Designing a Minibinder for PTS Glucose Transporter Subunit IIA

The target is subunit IIA of the PTS glucose transporter from Lactobacillus sp. ESL0261, and the binder is a 70-residue miniprotein. Every structure and binding outcome here comes from computation, and none has been measured.

Target sequence: MTFSTPAAGVVLPLEDVADSVFASKSMGEGFAVKPSEGSIYAPVSGKVTMLAETKHGIGITTNNGLEVLIHLGIDTVELKGNPFKLFIKKDDEVVTGQKIAFMDIKQVKDSGKDPTVIVVITNSKDKVKNVKYTLTNKSAADFDEIMSVQL

Starting binder sequence: MKKEEMIKILIKAYKRMEKNGEPISDGFDILIEMARKAGLLPEEIAKKVKDPKEKKKMLELLEKKYKENQ

In silico complex, binder last:
Amino acid sequence: MTFSTPAAGVVLPLEDVADSVFASKSMGEGFAVKPSEGSIYAPVSGKVTMLAETKHGIGITTNNGLEVLIHLGIDTVELKGNPFKLFIKKDDEVVTGQKIAFMDIKQVKDSGKDPTVIVVITNSKDKVKNVKYTLTNKSAADFDEIMSVQL
Amino acid sequence: MKKEEMIKILIKAYKRMEKNGEPISDGFDILIEMARKAGLLPEEIAKKVKDPKEKKKMLELLEKKYKENQ
């Protein structure tokens, strides 16, 4: 099963993210992207099963049961959703590459925050046997494959 | 993510941030929101902390965060 980039930008390994809960992989296996553009796309197909109250977190559950969290920015909870617009609601079905949100990168940076987008499989300890990274520390264009997982 | 796993991660992350003098991270906050949406109560999480002073401190933090996530 493959994960496409949620945004155009530079792909980072999770351990380089400036949030110790994500960087330690406590929330599961995944990757991050420092976005060059504000359009946010679904990294996988599935159902929207969670939306954070301040619009910074989107949960997608795949048909094969992976629980995928997309987190918009670092320390952005305190921005109270102002930089974010969601194009989806809970229980929507999405397909890989579908535009699901917009992040105003300038507003995030002007507030002194990091716009890095984080993707983690929150049940990876339970569901994922192996992870392979296609791009790491390199630029990703729209819809590029970043990661593949074996169930 | 299972409730027991959420509890374990929250306690571990809390102790790490406290030991290191780190501010509350977004990863901790989103996990609290996941726990709240899963129906976990602050007291169910805090009761797994053995030290009474740490338990009280963590319970107060969780109650505050649950209220903010409303």

The site on the target includes strand residues Met50, Leu69 and His71, helical Val21 and Phe22, and loops bearing Met27, His56 and the acidic Asp19, Glu53 and Asp75. The binder approaches it mainly with its second helix. Each variant is built on the running best, initially the starting design, and compared with it.

1. What phenylalanine in place of binder Gly27 and glutamine in place of Phe28 produce is much weaker predicted binding. Beforehand, the backbone of Gly27, in the second helix, hydrogen bonds to target Asp19, and Phe28 only grazes target Val21. Afterward, no reliable binding pose emerges. A ring may not fit where glycine sits, but the paired swaps cannot be judged separately.

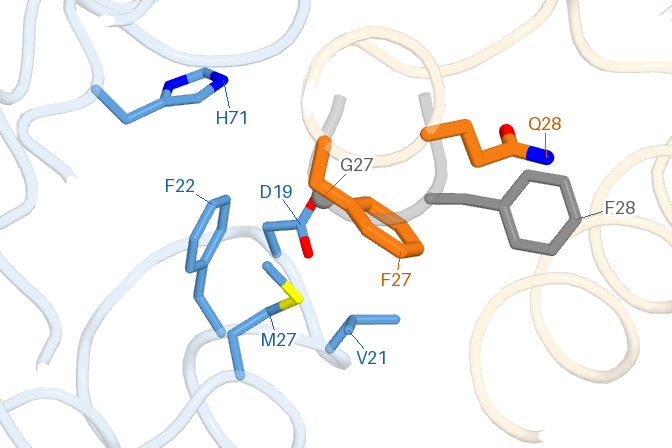
Phenylalanine for binder Gly27 and glutamine for Phe28 near target Asp19, Val21 and Phe22, with old side chains gray, new ones orange and target residues blue. Throughout, dashed lines are the polar contacts of just the one model drawn; the description keeps to bonds found in a majority of the models.

2. Alanine in place of binder Leu31 weakens predicted binding to the target. Leucine, in the second helix, rests against target Met27, which alanine scarcely reaches, and binder Met1 also loses its contact with that methionine. The swap seems to thin out a shared hydrophobic cluster.

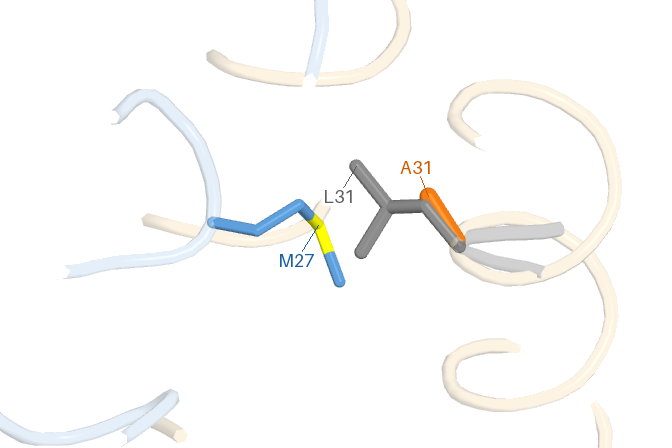
Alanine for binder Leu31 beside target Met27.

3. With phenylalanine in place of binder Asp26, the variant is predicted to bind more weakly than the running best. Early in the second helix, aspartate hydrogen bonds to the backbone of target Asp75, Thr76 and Val77, despite the nearby negative charge of Asp75. Phenylalanine keeps the backbone bond to target Asp19 and adds packing, including on target Phe22 and Ile118, but cannot bond to that stretch of backbone. Polar pairing appears to be worth more here than hydrophobic bulk.

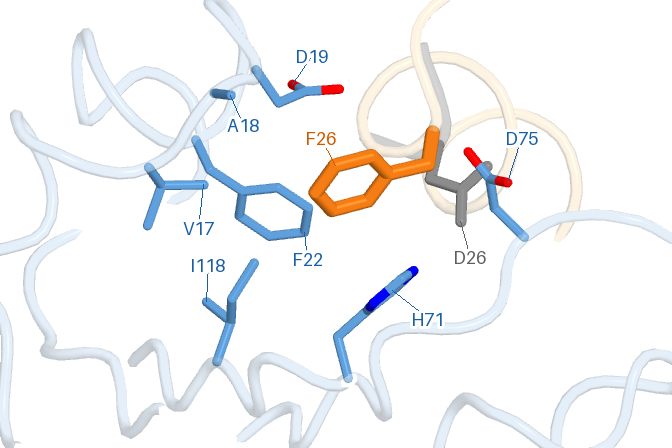
Phenylalanine for binder Asp26 among target Asp19, Phe22, His71, Asp75 and Ile118.

4. The next variant has serine in place of binder Gly27 and lysine in place of Glu33, and its computed binding is far weaker than that of the running best. Glycine bonds to target Asp19, while Glu33, farther along the helix, bonds to the backbone of target Glu53. The variant has no dependable pose. Either swap could be responsible, although the loss of glycine, shared with variant 1, suggests that space there is tight.

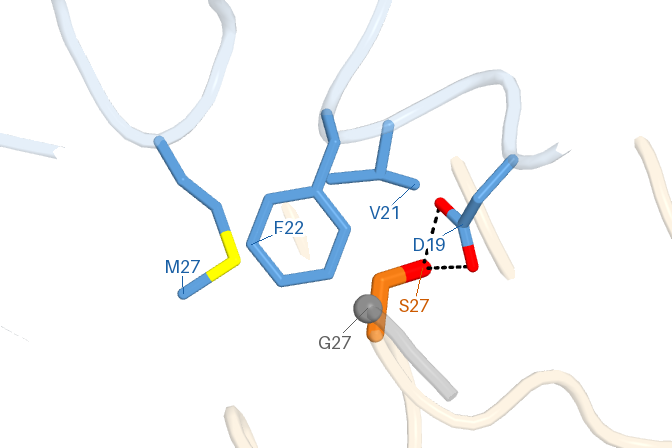
Serine for binder Gly27 near target Asp19, Val21, Phe22 and Met27.

5. With arginine in place of binder Glu5 and lysine in place of Pro23, predicted binding gets better. In the first helix, Glu5 only brushes target Lys125, whereas the longer arginine lies against it. In the loop between the helices, proline has no lasting target contact, and lysine comes near the like charge of target Lys113. The extra packing may help, but positive charges beside lysines hardly explain a gain, and neither swap is tested alone. Both enter the running best.

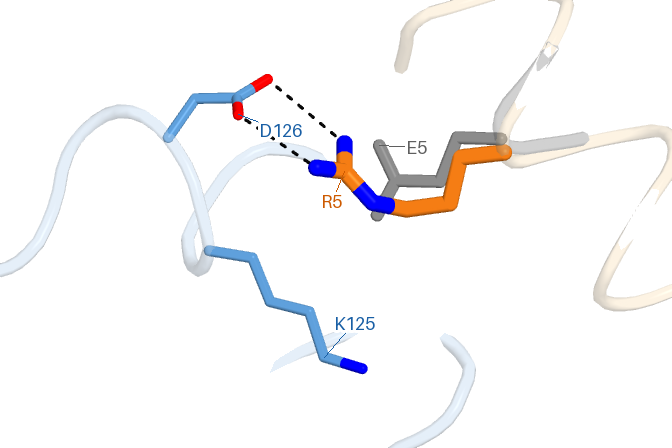
Arginine for binder Glu5 near target Lys125 and Asp126.

6. For leucine in place of binder Ile30, we would expect much weaker binding than the running best's. From the second helix, isoleucine nestles against target Met50, His56, Leu69 and His71, but leucine retains only Leu69. Binder Lys37 loses its salt bridge to target Glu53, while binder Lys23 gains one to target Glu78. Since the two side chains are isomers, the patch apparently selects for shape, preferring a branch next to the backbone.

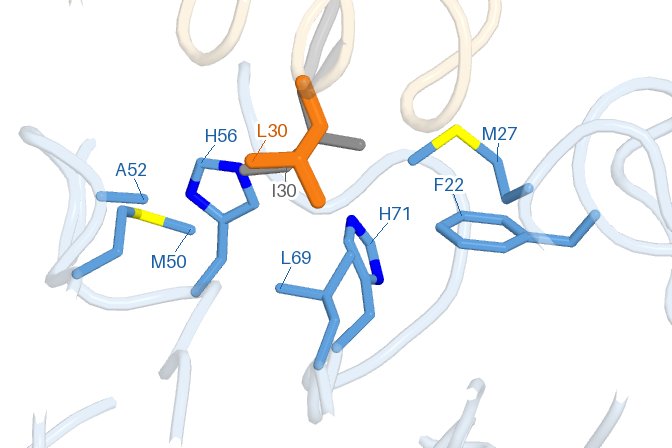
Leucine for binder Ile30 among target Met50, His56, Leu69 and His71.

7. Histidine in place of binder Glu22 produces weaker modelled binding. This loop glutamate lightly touches target Ser20, and histidine makes no persistent contact. Hydrogen bonds from binder Arg16 to target Ser20 and from binder Ser25 to target Asp19 also disappear, so glutamate may act indirectly by positioning its neighbors.

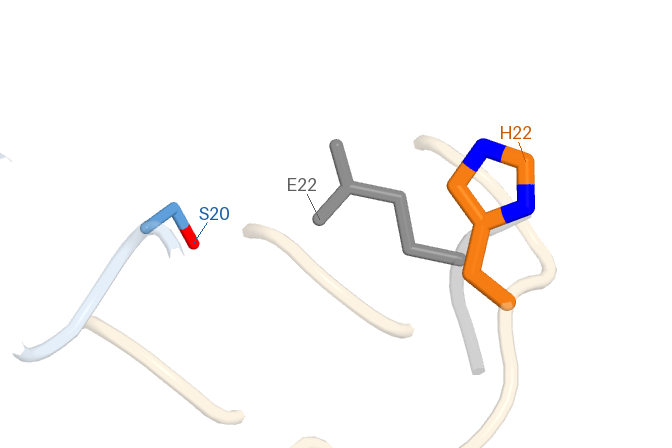
Histidine for binder Glu22 near target Ser20.

8. Serine in place of binder Asp26 strengthens predicted binding. Serine gives up the bonds to target Thr76 and Val77 but keeps those to Asp19 and the Asp75 backbone. It also packs against target Ile74 and hydrogen bonds to the Asp75 side chain. A small, neutral hydroxyl plausibly preserves the polar pairing that phenylalanine lacks while removing the repulsion between aspartates. Ser26 joins the running best.

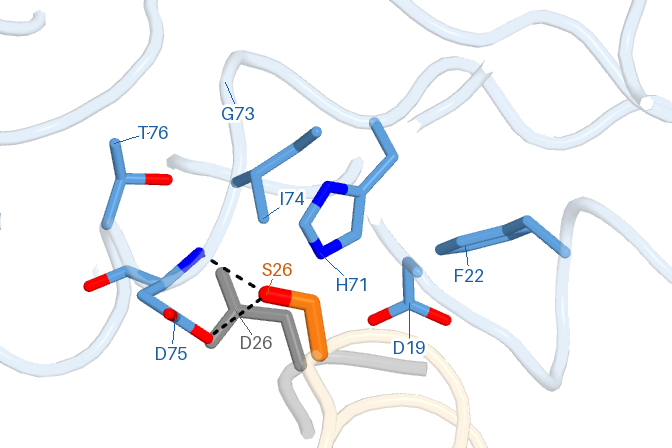
Serine for binder Asp26 near target Asp19, His71, Ile74 and Asp75.

9. Set against the running best, the variant with arginine in place of binder Met1 is predicted to bind far more weakly. The terminal methionine packs against target Met27 and Thr122, and its backbone bonds to target Glu67. Arginine holds none of these contacts, and binder Ile30 trades target His56 for Met27. A charged side chain seems unable to replace this hydrophobic anchor.

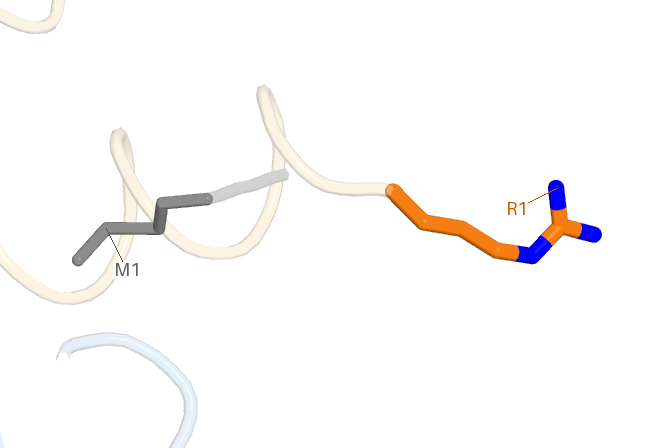
Arginine for binder Met1, with the old binder laid onto the new pose and no target residue close enough to draw.

10. Here tyrosine stands in place of binder Ile30 and alanine in place of Arg36, and computed binding is much weaker than that of the running best. Isoleucine sits against target His56, Leu69 and His71, and arginine, later in the same helix, forms a salt bridge with target Glu53. No convincing pose is found for the variant. Crowding by the ring, loss of the charge pair, or both could be the cause.

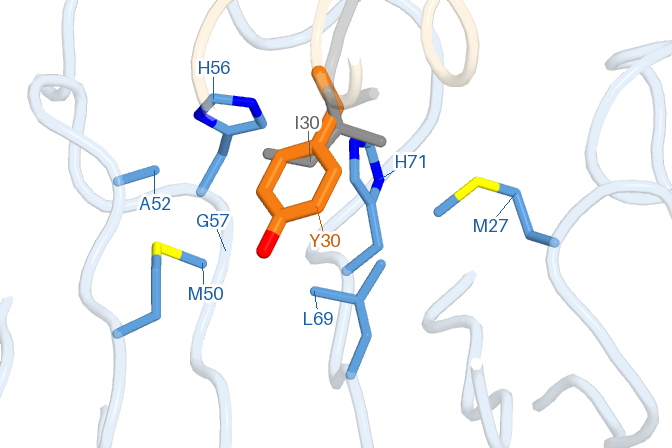
Tyrosine for binder Ile30 among target Met50, His56, Leu69 and His71.

11. When it comes to glutamine in place of binder Glu33, predicted binding gets worse. Both residues pack against target Ala52 and bond to the Glu53 backbone, and glutamine removes a like-charge pairing with Glu53, which might seem helpful. Binder Ile30 does lose target His56, but the local contacts do not explain the result.

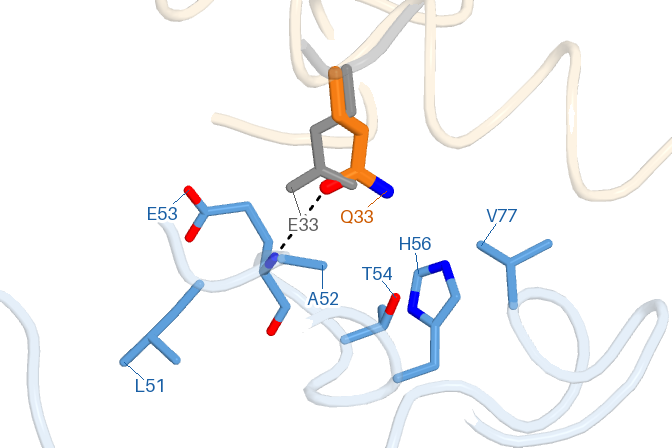
Glutamine for binder Glu33 near target Ala52, Glu53 and His56.

12. For valine in place of binder Leu31, binding is expected to be weaker than the running best's. Valine still meets target Met27, but binder Met34, a helical turn away, loses both Met27 and Thr122 of the target. As with alanine, a shorter side chain appears to unsettle the surrounding cluster.

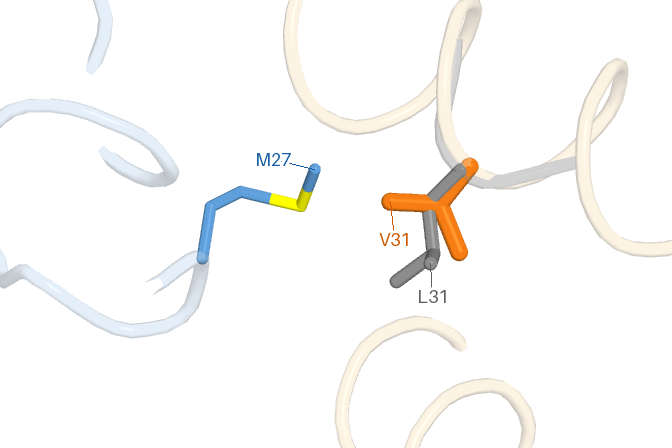
Valine for binder Leu31 beside target Met27.

13. What arginine in place of binder Lys2 produces is essentially unaltered predicted binding. Near the start of the chain, lysine makes only glancing contact with target Asp126, whereas arginine forms a salt bridge. Meanwhile binder Ile30 loses target His56. The bridge may be offset by that loss, or may be worth little at the interface's edge. The running best keeps lysine.

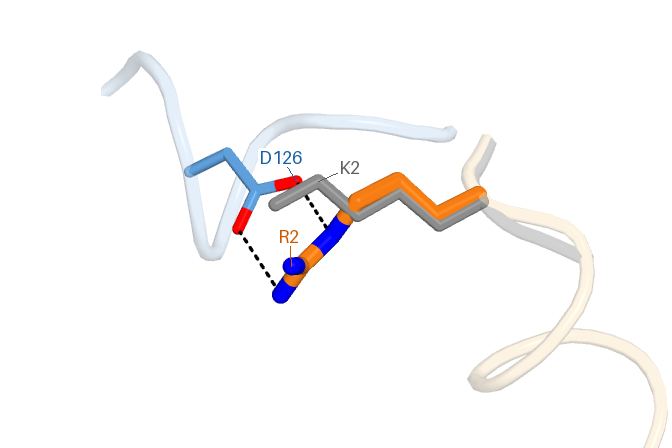
Arginine for binder Lys2 near target Asp126.

14. Tyrosine in place of binder Leu31 greatly weakens predicted binding. The ring still packs against target Met27, but binder Met1 and Met34 lose that residue, and binder Ile9 leaves target Ser26. New contacts, binder Ala13 with target Val21 and binder Glu22 with target Ser20, do not compensate. With smaller and larger replacements both faring worse, leucine seems to be the size that lets its neighbors share Met27.

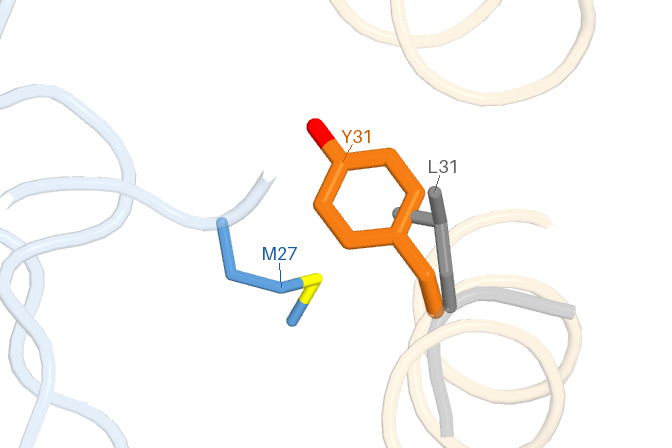
Tyrosine for binder Leu31 beside target Met27.

15. With tyrosines in place of binder Lys23 and Glu33, the variant is predicted to bind much more weakly than the running best. Lys23, which in the running best forms a salt bridge with target Asp75, gives way to a residue with no stable contact. Tyr33 keeps target Ala52 but exchanges the Glu53 backbone bond for contacts with target Met50 and Leu51. Binder Lys37 loses those same partners, suggesting displacement, and binder Ile30 loses target His56. Neither swap can be assigned the loss alone.

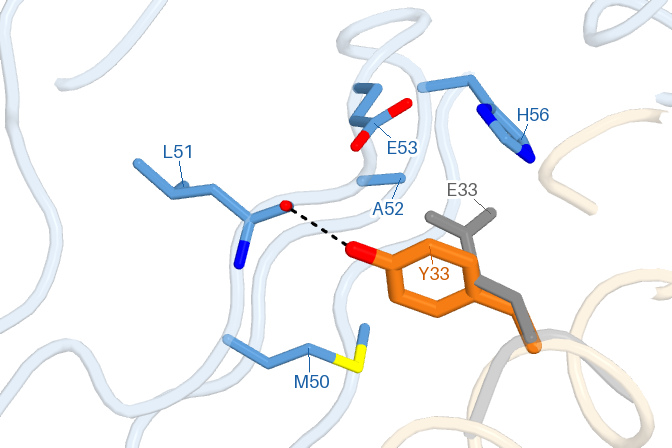
Tyrosine for binder Glu33 near target Met50, Leu51, Ala52 and Glu53.

16. This variant has histidine in place of binder Ala13, and its modelled binding is stronger than that of the running best. From the first helix, alanine hardly reaches target Val21. Histidine packs against it and hydrogen bonds to target Ser26. A ring with polar nitrogens appears to suit a gap lined by both a hydrocarbon and a hydroxyl. His13 is carried forward.

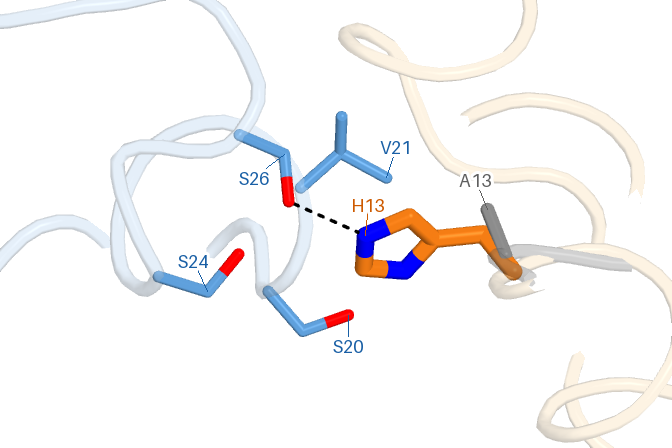
Histidine for binder Ala13 near target Val21 and Ser26.

17. With phenylalanine in place of binder Met17, predicted binding stays about where it was. This first-helix methionine has no regular target contact, and the ring merely skims target Ser20 and Val21, while binder Ser26 loses its packing on target Ile74. The position is probably too peripheral for added bulk to help, and methionine stays.

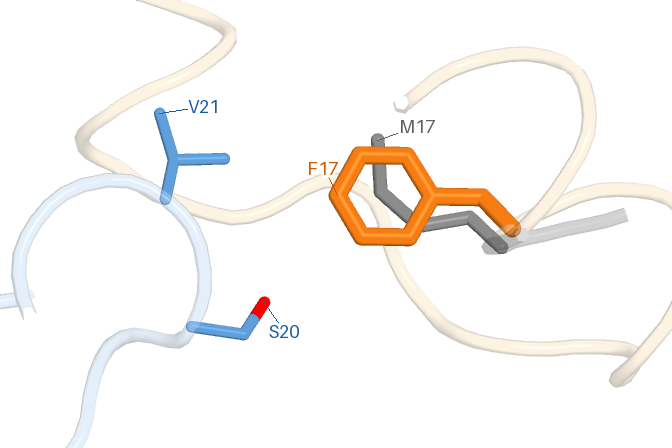
Phenylalanine for binder Met17 near target Ser20 and Val21.

The best design overall is variant 16, which carries Arg5, His13, Lys23 and Ser26. Its interface is modelled with confidence, and its predicted binding is far stronger than that of the starting design.

Final binder sequence: MKKERMIKILIKHYKRMEKNGEKISSGFDILIEMARKAGLLPEEIAKKVKDPKEKKKMLELLEKKYKENQ

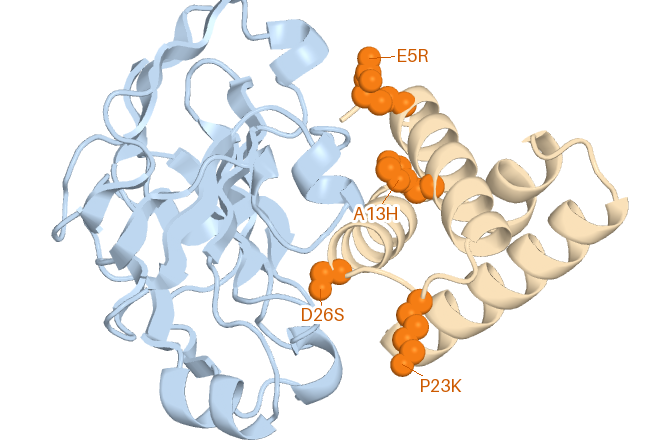
The final complex, with the target pale blue, the binder pale orange and side chains that differ from the start as orange spheres.

For this target, the predictions favor a closely fitted hydrophobic core: binder Ile30 against target His56, Leu69 and His71, and binder Met1, Leu31 and Met34 around target Met27. At the polar border, they favor a small hydroxyl at binder position 26 for target Asp75, and histidine at binder position 13 for target Val21 and Ser26. Binder Glu22 and Glu33 are worth keeping, and Arg5 and Lys23 are supported as a pair. Less directly, the models support keeping binder Gly27 beside target Asp19, and binder Arg36 and Lys37 opposite target Glu53.

The predictions disfavor reshaping Ile30, shrinking or enlarging Leu31, putting arginine at the binder's first position, or placing a hydrophobic ring at its position 26. An added salt bridge or ring at the rim brings no clear computed gain, and a new contact is best judged together with what its neighbors lose.